# Designing a minibinder against a Terribacillus nucleotidyltransferase domain

An arginine stands out on the largely hydrophobic, helical surface that forms this site. The target is a nucleotidyltransferase domain-containing protein from Terribacillus, possibly just one domain of it, and the binder is a 64-residue, two-helix miniprotein.

Target sequence: MHQAALDSLVDILANEKEVNAVFVKGSFGRGEQDPYSDIDLYCLVEEHNLNNFLAKRLPLLSKYKDVLYSEELFIIAPQLIIVYNDFLHVDLFTVTEKTFKQSDHFRVLYDPDQLLDQFKGTQKLTMTDEEYGNQIIDLTWFLFQYRKAALKENSAWAAAMLQQVTDPLSRMLLHHYAPDRAQLGLKRAE

Starting binder: SKRMDELLAQLAELFERFQKAFAELIEARISGDKKREKAASKELLKITDEMLVVNLQIADEHFN

In silico complex, binder last:
């Protein structure tokens, strides 16, 4: 289902001359995908091709299926968000060797020149001791806030605090039991 | 450390109880059953107070 979509998208991207490599992160990068997983797709392009490729992204990805919604973002890297008419959500990130950052496992789907081999040793998903301490502190304060909200019978505030409790709690438990996934929090608290 | 392992096992157990109590609270509110809602709220506060105690012990172990 989503694997067939991924295969089609990779074929479309690999046929573009500006695209040197294609890889995935998130659940597809870790081999943990299910029928409802987003596709976090990445293209490696050369610096001098970047602007030309960015202009092509939506026309290219529209070859797969009709697009229901799309949005261009830049937070860490150029990102195209697409939701297809079957509600499949794809994030396409465009990176160069200069901007490549590894914060999750990735899986190579197309890399004929083996450009990504240099980055395979840089995967880092475990929290530092400082980051872990921050989760302990956050959990403490959210539990205190929940207690106050509950005793004051402020049900809206109490509900908000209960939701806030689950994120640091899941990160702490993942750090102990599955440290490779600790940064993911609620998404992968299994 | 062995103590940290024990504390995190306690926290994991409390998290499972928390999830069940939260689901019960939601169901009780939707059904309009005020006795179930009050019982679920009391149980949830008990669980989160226990979590707070365990988490403060985790904090002591981690920071000291």
């Amino acid at each position: 289902m989503h694997q067939a979509a991924l295969d089609s998208l990779v074929d479309i991207l690999a046929n573009e001359k500006e695209v040197n490599a294609v890889f995935v992160k998130g659940s597809f990068g870790r081999g943990e995908q299910d029928p409802y997983s987003d596709i976090d797709l990445y293209c490696l392009v050369e610096e001098h091709n970047l602007n030309n490729f960015l202009a092509k992204r939506l026309p290219l990805l529209s070859k797969y299926k009709d697009v229901l919604y799309s949005e261009e973002l830049f937070i860490i890297a150029p990102q195209l968000i697409i939701v297809y008419n079957d509600f499949l959500h794809v994030d396409l990130f465009t990176v160069t060797e200069k901007t490549f950052k590894q914060s999750d496992h990735f899986r190579v789907l197309y890399d004929p020149d083996q450009l990504l081999d240099q980055f395979k040793g840089t995967q880092k998903l475990t929290m530092t001791d400082e980051e872990y301490g921050n989760q302990i502190i956050d959990l403490t304060w959210f539990l205190f806030q929940y207690r106050k909200a509950a005793l004051k019978e402020n049900s809206a505030w109490a509900a908000a605090m209960l939701q806030q409790v689950t994120d640091p709690l899941s990160r702490m438990l993942l750090h102990h039991y599955a440290p490779d996934r600790a940064q993911l929090g609620l998404k992968r608290a299994e | 450390s062995k103590r940290m392992d024990e504390l995190l096992a306690q926290l994991a157990e409390l998290f499972e109880r928390f999830q069940k109590a939260f689901a019960e609270l939601i169901e009780a509110r939707i059904s309009g059953d005020k006795k179930r809602e009050k019982a679920a709220s009391k149980e949830l506060l008990k669980i989160t107070d226990e979590m707070l105690v365990v988490n403060l012990q985790i904090a002591d172990e981690h920071f000291n």

The arginine, target R147, forms a salt bridge with D49 on the binder's second helix, while the first helix lies along the target from L162 to H176. All structures and binding outcomes here are computed by a model, not measured. Each candidate is compared with the template, the best design so far. Changed residues always belong to the binder, and their contact partners to the target.

## 1. L8→M + F15→D

Both positions are on the first helix, where L8 rests on target H176 and F15 on L169 and L173.

The pair is predicted to strengthen binding and becomes the template. M8 reaches M172 and L173 as well as H176, and D15 still lies against both leucines. Binder A9 gains a backbone hydrogen bond to Y177, while the packing of binder D5 and A12 recedes. Flexible methionine may fit better, or position 15 may prefer a polar group; this candidate cannot separate the two.

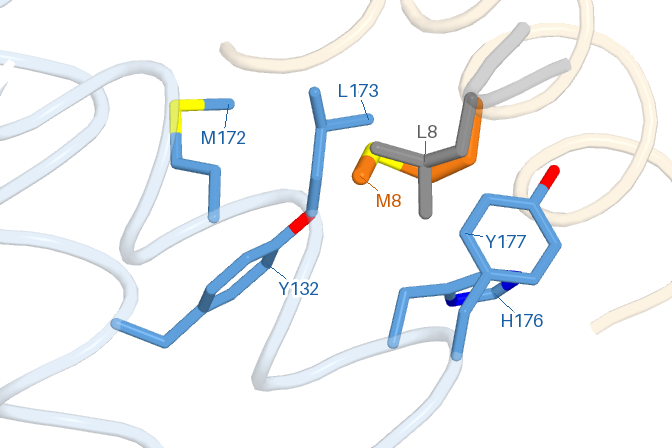
L8→M beside target M172, L173 and H176, with the old side chain gray, the new one orange and target residues blue. Dashes in these pictures mark polar contacts in a single prediction; the text follows the consensus of the predictions, so the two can differ.

## 2. A12→S + D49→N + L52→F

A12 grazes target L173 and Y177. On the second helix, D49 pairs with R147 and L52 sits on T140 and L143.

This candidate is expected to be a much weaker binder. N49 only brushes R147, binder L45 loses L151, and S12 and F52 keep their predecessors' partners. Losing the salt bridge is a likely cost, though the bulkier F52 may contribute.

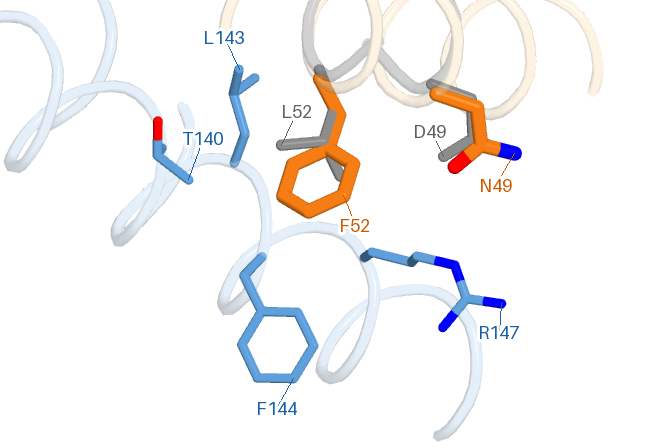
L52→F and D49→N with target T140, L143, F144 and R147.

## 3. M8→F + D15→F + R29→F

Three first-helix residues become phenylalanine. M8 contacts target M172, L173 and H176, D15 contacts L169 and L173, and R29 skims S155 and A159.

Together they are predicted to weaken binding sharply. F8 adds Y132 and Y177, F15 keeps the same leucines, and F29 finds no steady partner. Binder H62 loses its hold on D129, so the ring at position 8 may be crowding that end of the interface, although no change is isolated.

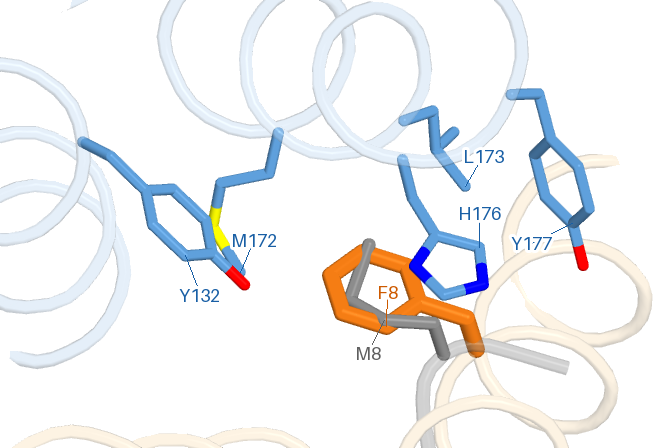
M8→F among target Y132, M172, L173, H176 and Y177.

## 4. R29→L + L45→M

R29 has only glancing contact with target S155 and A159. L45, on the second helix, leans on R147 and L151.

Predicted binding is essentially unchanged, and the template stays. M45 extends to Y146 and A150, while L29 has no lasting contact. Covering more of this edge apparently adds little.

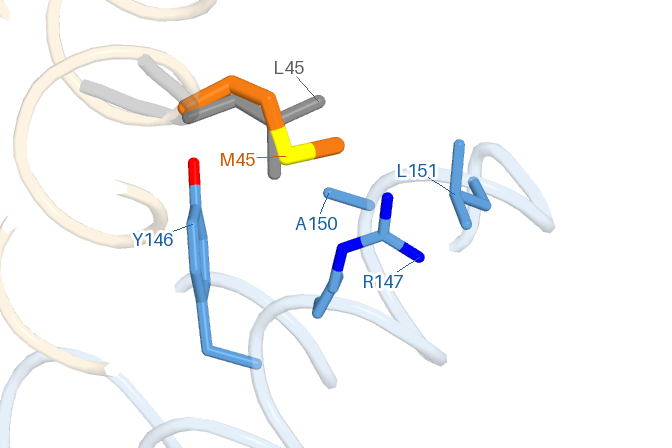
L45→M with target Y146, R147, A150 and L151.

## 5. M8→N + F18→Y + A59→V

M8 lies on target M172, L173 and H176, and F18 on L162, V165 and T166. A59, late in the second helix, just reaches I136.

The model expects a far weaker binder and cannot place it reliably, so the new contacts are unknown. A short, polar asparagine plausibly suits the hydrophobic patch at position 8 poorly, but the other changes cannot be excluded.

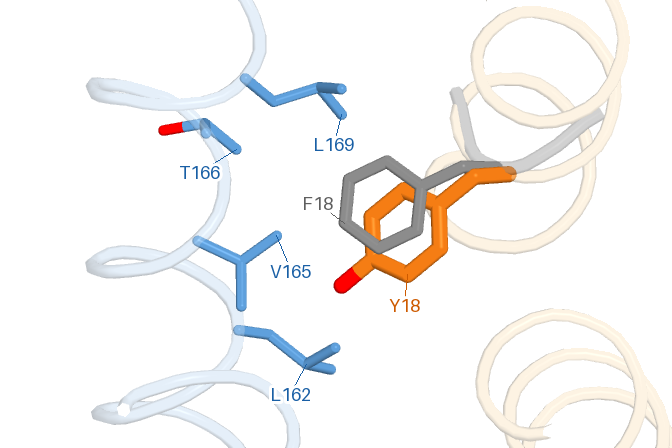
F18→Y, laid onto the template's pose, near target L162, V165, T166 and L169.

## 6. A12→V + F22→K + F63→Y

A12 skims target L173 and Y177, F22 covers L162 and T166, and F63, near the binder's C-terminus, rests on G133 and I137.

The set is predicted to leave binding about the same. V12 packs against Y177, K22 keeps L162 and hydrogen-bonds to T166, and Y63 trades its packing for a hydrogen bond to the G133 backbone. Binder F18 loses T166. Polar gains may be offsetting nonpolar losses.

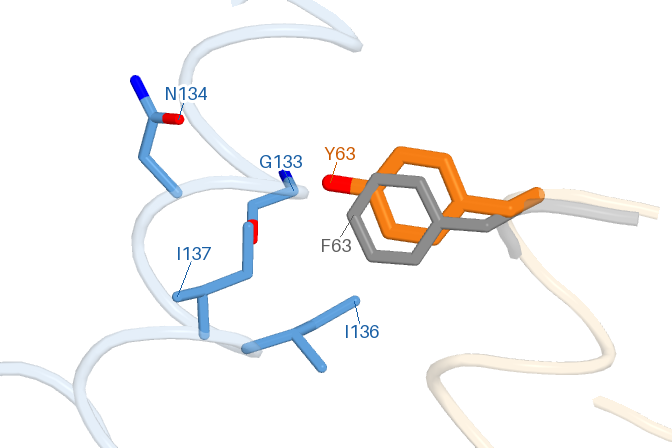
F63→Y beside target G133, N134, I136 and I137.

## 7. F18→Y + R29→L

The F18 ring sits against target L162, V165 and T166, and R29 grazes S155 and A159.

No appreciable shift in binding is predicted. Y18 packs on L162, V165 and L169 and hydrogen-bonds to T166 and the L162 backbone, while L29 has no steady contact. The new bonds may only repay the cost of taking a hydroxyl out of water. Tyrosine alone is therefore unlikely to explain candidate 5.

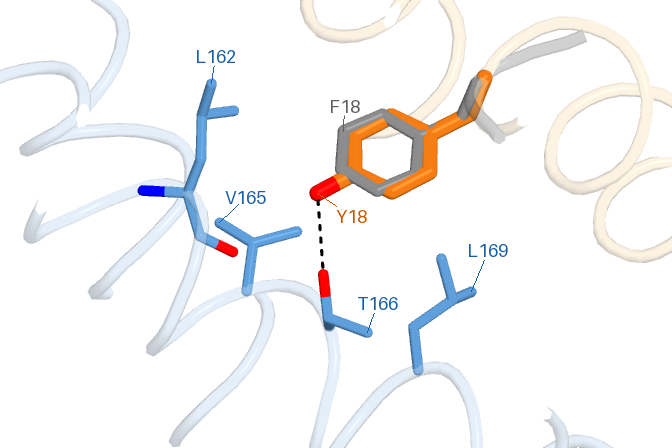
F18→Y against target L162, V165, T166 and L169.

## 8. F18→N + R29→L

Asparagine now replaces the ring that lies on target L162, V165 and T166. Leucine again replaces R29, near S155 and A159.

This version is expected to be a weaker binder. N18 scarcely reaches L162, and L29 brushes S155 and A156. Only position 18 differs from candidate 7, so the loss traces there, probably because a small amide cannot fill the space an aromatic ring occupies.

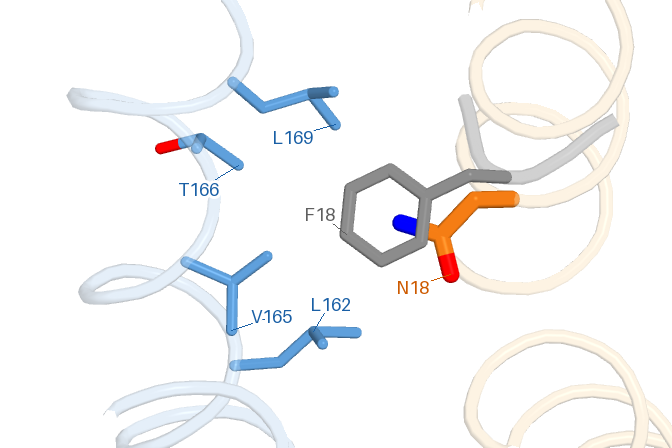
F18→N with target L162, V165, T166 and L169.

## 9. M8→L + F22→M + L44→I

M8, which touches target M172, L173 and H176, reverts to leucine. F22 contacts L162 and T166, and L44, on the second helix, contacts Y146 and L162.

Binding is predicted to hold steady. L8 retains only H176, M22 only L162, and I44 both partners. The hydrogen bonds from binder D5 and A9 disappear, as does F18's contact with T166. That these losses cost so little hints that D15 mattered more than M8 in candidate 1.

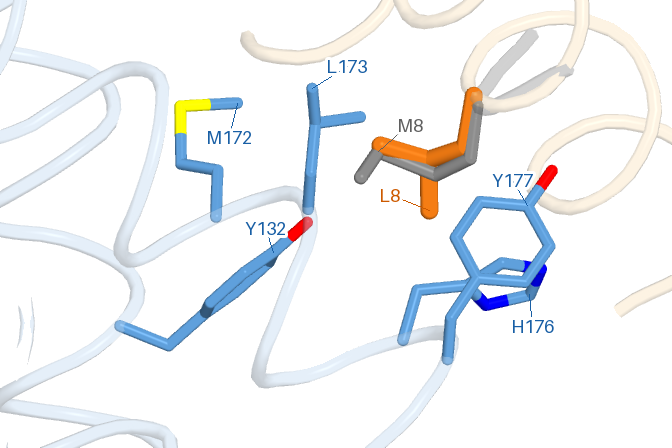
M8→L near target Y132, M172, L173, H176 and Y177.

## 10. D15→N + L45→D + H62→Y

D15 lies on target L169 and L173, and L45 on R147 and L151. H62, at the end of the second helix, packs on D129, Y132 and I136 and hydrogen-bonds to the D129 backbone.

The candidate is expected to bind about as well as the template. N15 keeps both leucines, D45 hydrogen-bonds to Y146, and Y62 preserves the backbone bond while packing on Y132, G133 and I136. Position 15 thus seems not to need a negative charge, nor position 45 a hydrophobic group.

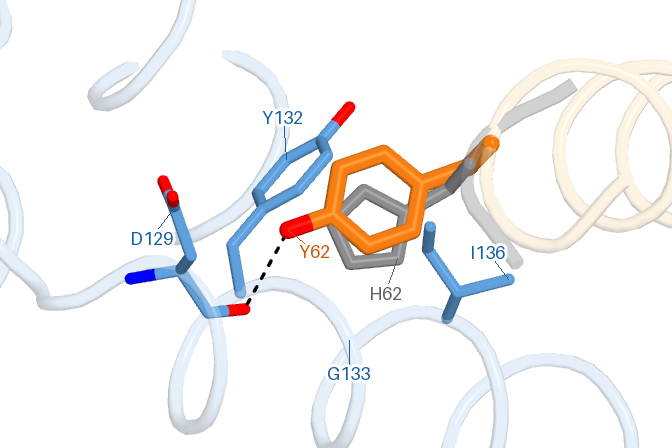
H62→Y with target D129, Y132, G133 and I136.

## 11. D15→F + I26→L + R29→L

D15, against target L169 and L173, returns to phenylalanine. Further along the first helix, I26 has no steady contact and R29 skims S155 and A159.

These changes are predicted to weaken binding greatly. F15 touches the same leucines, and neither L26 nor L29 engages the target, so the contacts do not explain the drop. Since R29→L has appeared in neutral candidates and I26→L is conservative, F15 is the likeliest cause.

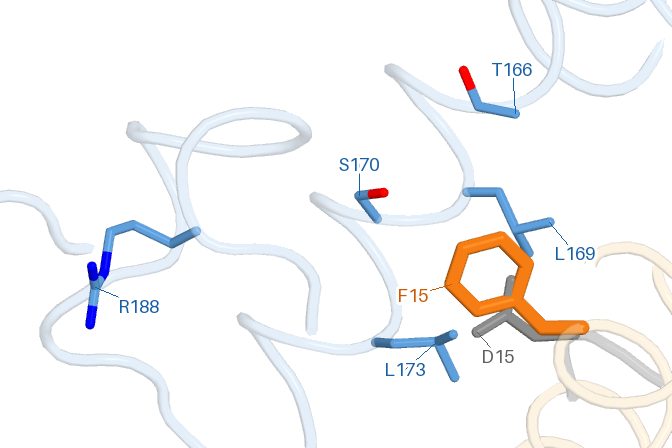
D15→F near target T166, L169, S170, L173 and R188.

## 12. D15→V + N55→F

D15 contacts target L169 and L173. N55, on the second helix, packs on L139 and hydrogen-bonds to T140 and the I136 backbone.

A much weaker binder is expected. V15 keeps only L169. F55 spreads over L139, T140, L143, L169 and M172 but makes neither hydrogen bond, and contacts shift around binder F18, L44, L45 and T48. The ring may displace the helix while removing a polar anchor, though valine at 15 could also be costly.

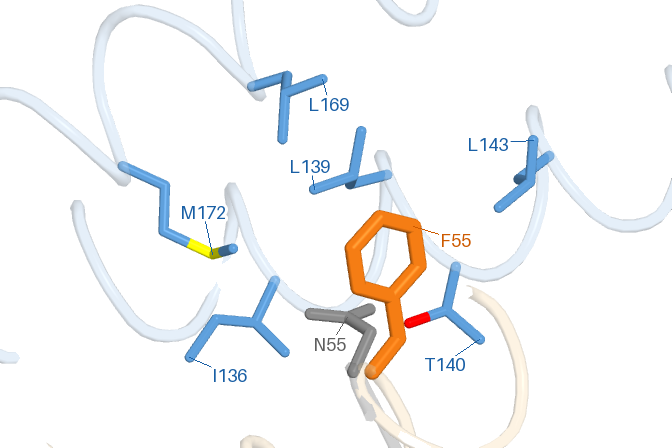
N55→F among target I136, L139, T140, L143, L169 and M172.

## 13. R29→L + M51→L

R29 brushes target S155 and A159, while M51 reaches from the second helix to L143 and L169.

The prediction shows little difference in binding. L29 has no steady partner, L51 keeps only L143, and binder L11 picks up M172. Neighboring hydrophobic residues may compensate for the shorter side chain.

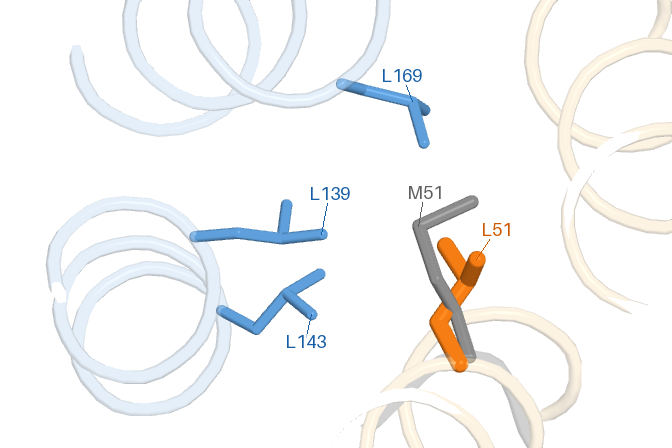
M51→L with target L139, L143 and L169.

## 14. D5→S + L56→M

D5, near the binder's N-terminus, hydrogen-bonds to target H176. L56, on the second helix, grazes T140.

Neither a stronger nor a weaker binder is expected. S5 makes only faint contact with H176, and M56 has no lasting partner. The lost hydrogen bond is probably exposed enough for water to replace it cheaply.

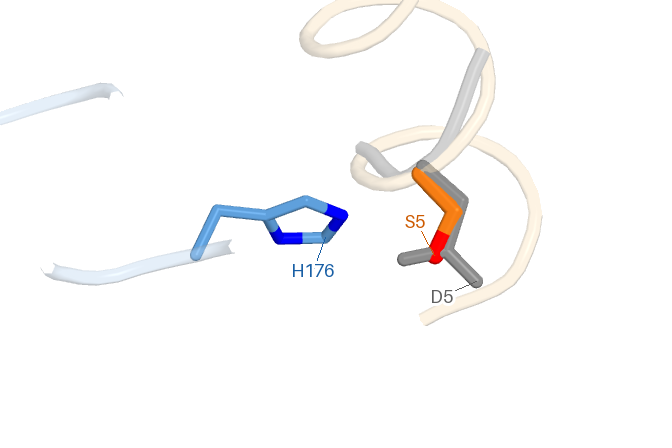
D5→S beside target H176.

## 15. L11→F + D15→P + F63→Y

L11 and D15, a turn apart, share target L169 and L173. F63 rests on G133 and I137.

The combination is predicted to weaken binding substantially. F11 adds L139 and M172, P15 only skims L173, and Y63 adds a hydrogen bond to the G133 backbone. Binder M8, F18 and L44 each lose a partner. Proline lacks the amide hydrogen a helix needs and probably distorts the first helix, although crowding by F11 is also possible.

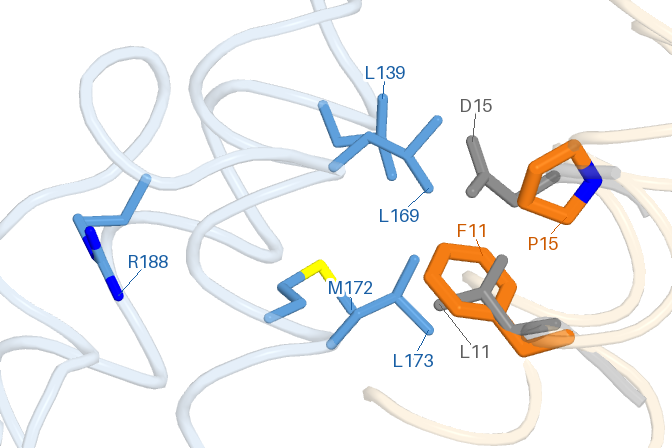
L11→F and D15→P with target L139, L169, M172, L173 and R188.

## 16. I26→K + R29→L + E50→K

I26, on the first helix, and E50, on the second, have no steady target contact. R29 grazes S155 and A159.

This candidate is expected to be a stronger binder, and all three changes enter the template. K26 just reaches Q163, L29 and K50 have no steady partners, and binder L45 loses L151. The contacts do not account for the gain. With R29→L seemingly neutral earlier, the lysines may help through overall charge or the binder's own fold.

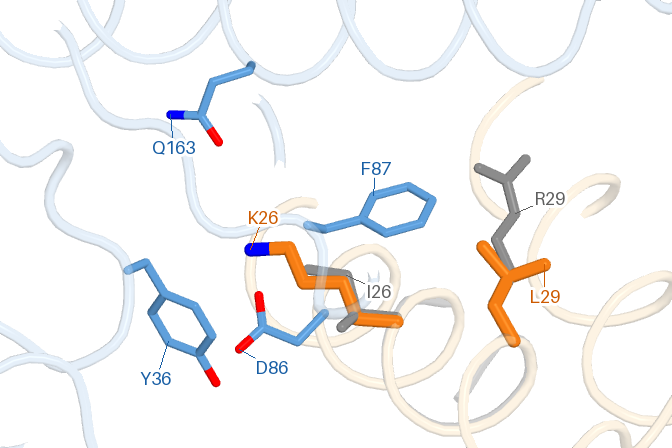
R29→L and I26→K, with the old binder laid onto the new pose, near target Y36, D86, F87 and Q163.

## 17. L45→M + M51→L

In the new template, L45 leans on target R147, and M51 on L143 and L169.

Predicted binding stays level. M45 adds Y146, A150 and L151, L51 keeps both partners, and binder L11 and F63 gain M172 and I136, respectively. As in candidates 4 and 13, these hydrophobic swaps appear roughly equivalent.

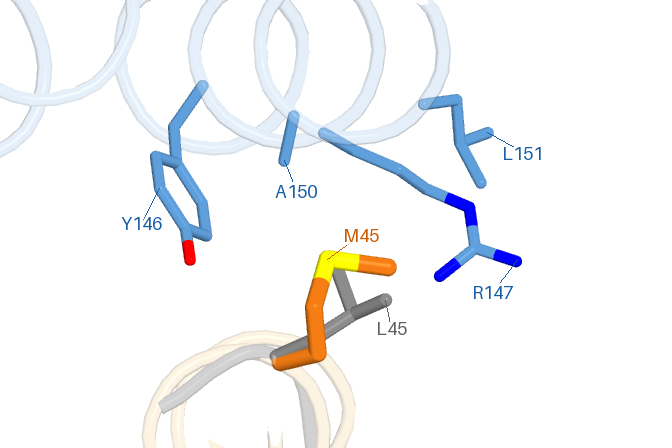
L45→M against target Y146, R147, A150 and L151.

## 18. F22→G + F63→L

F22 lies on target L162 and Q163. At the other end of the interface, F63 lies on G133 and I137.

Removing both rings is predicted to weaken binding. Neither G22 nor L63 holds a steady contact, and extra packing by binder L44 and L45 does not make up for it. Lost surface coverage is a likely cause, and glycine may also loosen the helix; the two changes cannot be separated.

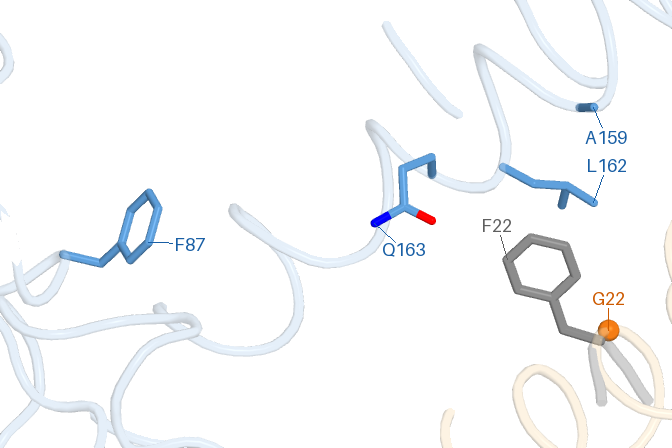
F22→G near target F87, A159, L162 and Q163.

## The resulting design

Candidate 16 is the best overall, carrying L8→M + F15→D + I26→K + R29→L + E50→K. It is expected to be a much stronger binder than the starting design, and its interface is modelled with confidence.

Final binder: SKRMDELMAQLAELDERFQKAFAELKEALISGDKKREKAASKELLKITDKMLVVNLQIADEHFN

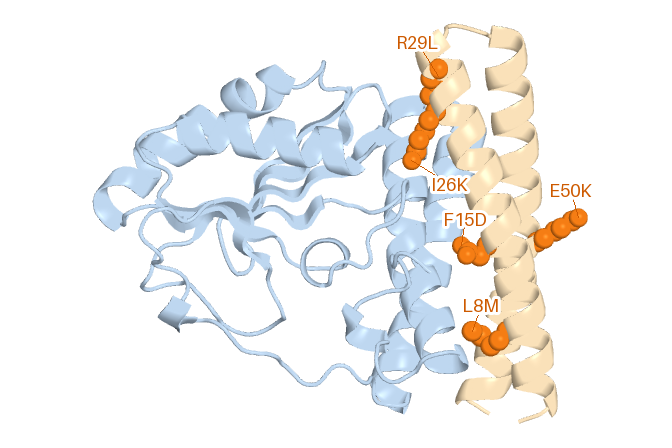
The final complex, with the target pale blue, the binder pale orange and side chains that differ from the start as orange spheres.

## What the target wants from a binder

The predictions favor a hydrophobic face over target L143, L162, L169, M172 and L173, supplied by binder M8, L11, F18, L44, M51, L52 and I58. Position 18 does best with an aromatic ring, and positions 8 and 51 accept methionine or leucine. Position 15 favors aspartate or asparagine despite its leucine neighbors; every candidate introducing phenylalanine, valine or proline there is predicted to bind much more weakly.

The predictions also favor keeping the polar anchors, D49 against target R147 and N55 against T140 and the I136 backbone, though neither is tested alone. Histidine or tyrosine at 62 can hydrogen-bond to the D129 backbone. A long side chain at 22 and an aromatic one at 63 cover the ends, positions 5 and 45 are permissive, and lysines at 26 and 50 accompany a predicted gain.

The changes to avoid are a small polar residue at 18 and, on evidence from combined changes, asparagine at 8, proline or glycine within the first helix, and phenylalanine at 8, 11, 52 or 55. On this surface, extra contacts alone do not reliably strengthen predicted binding.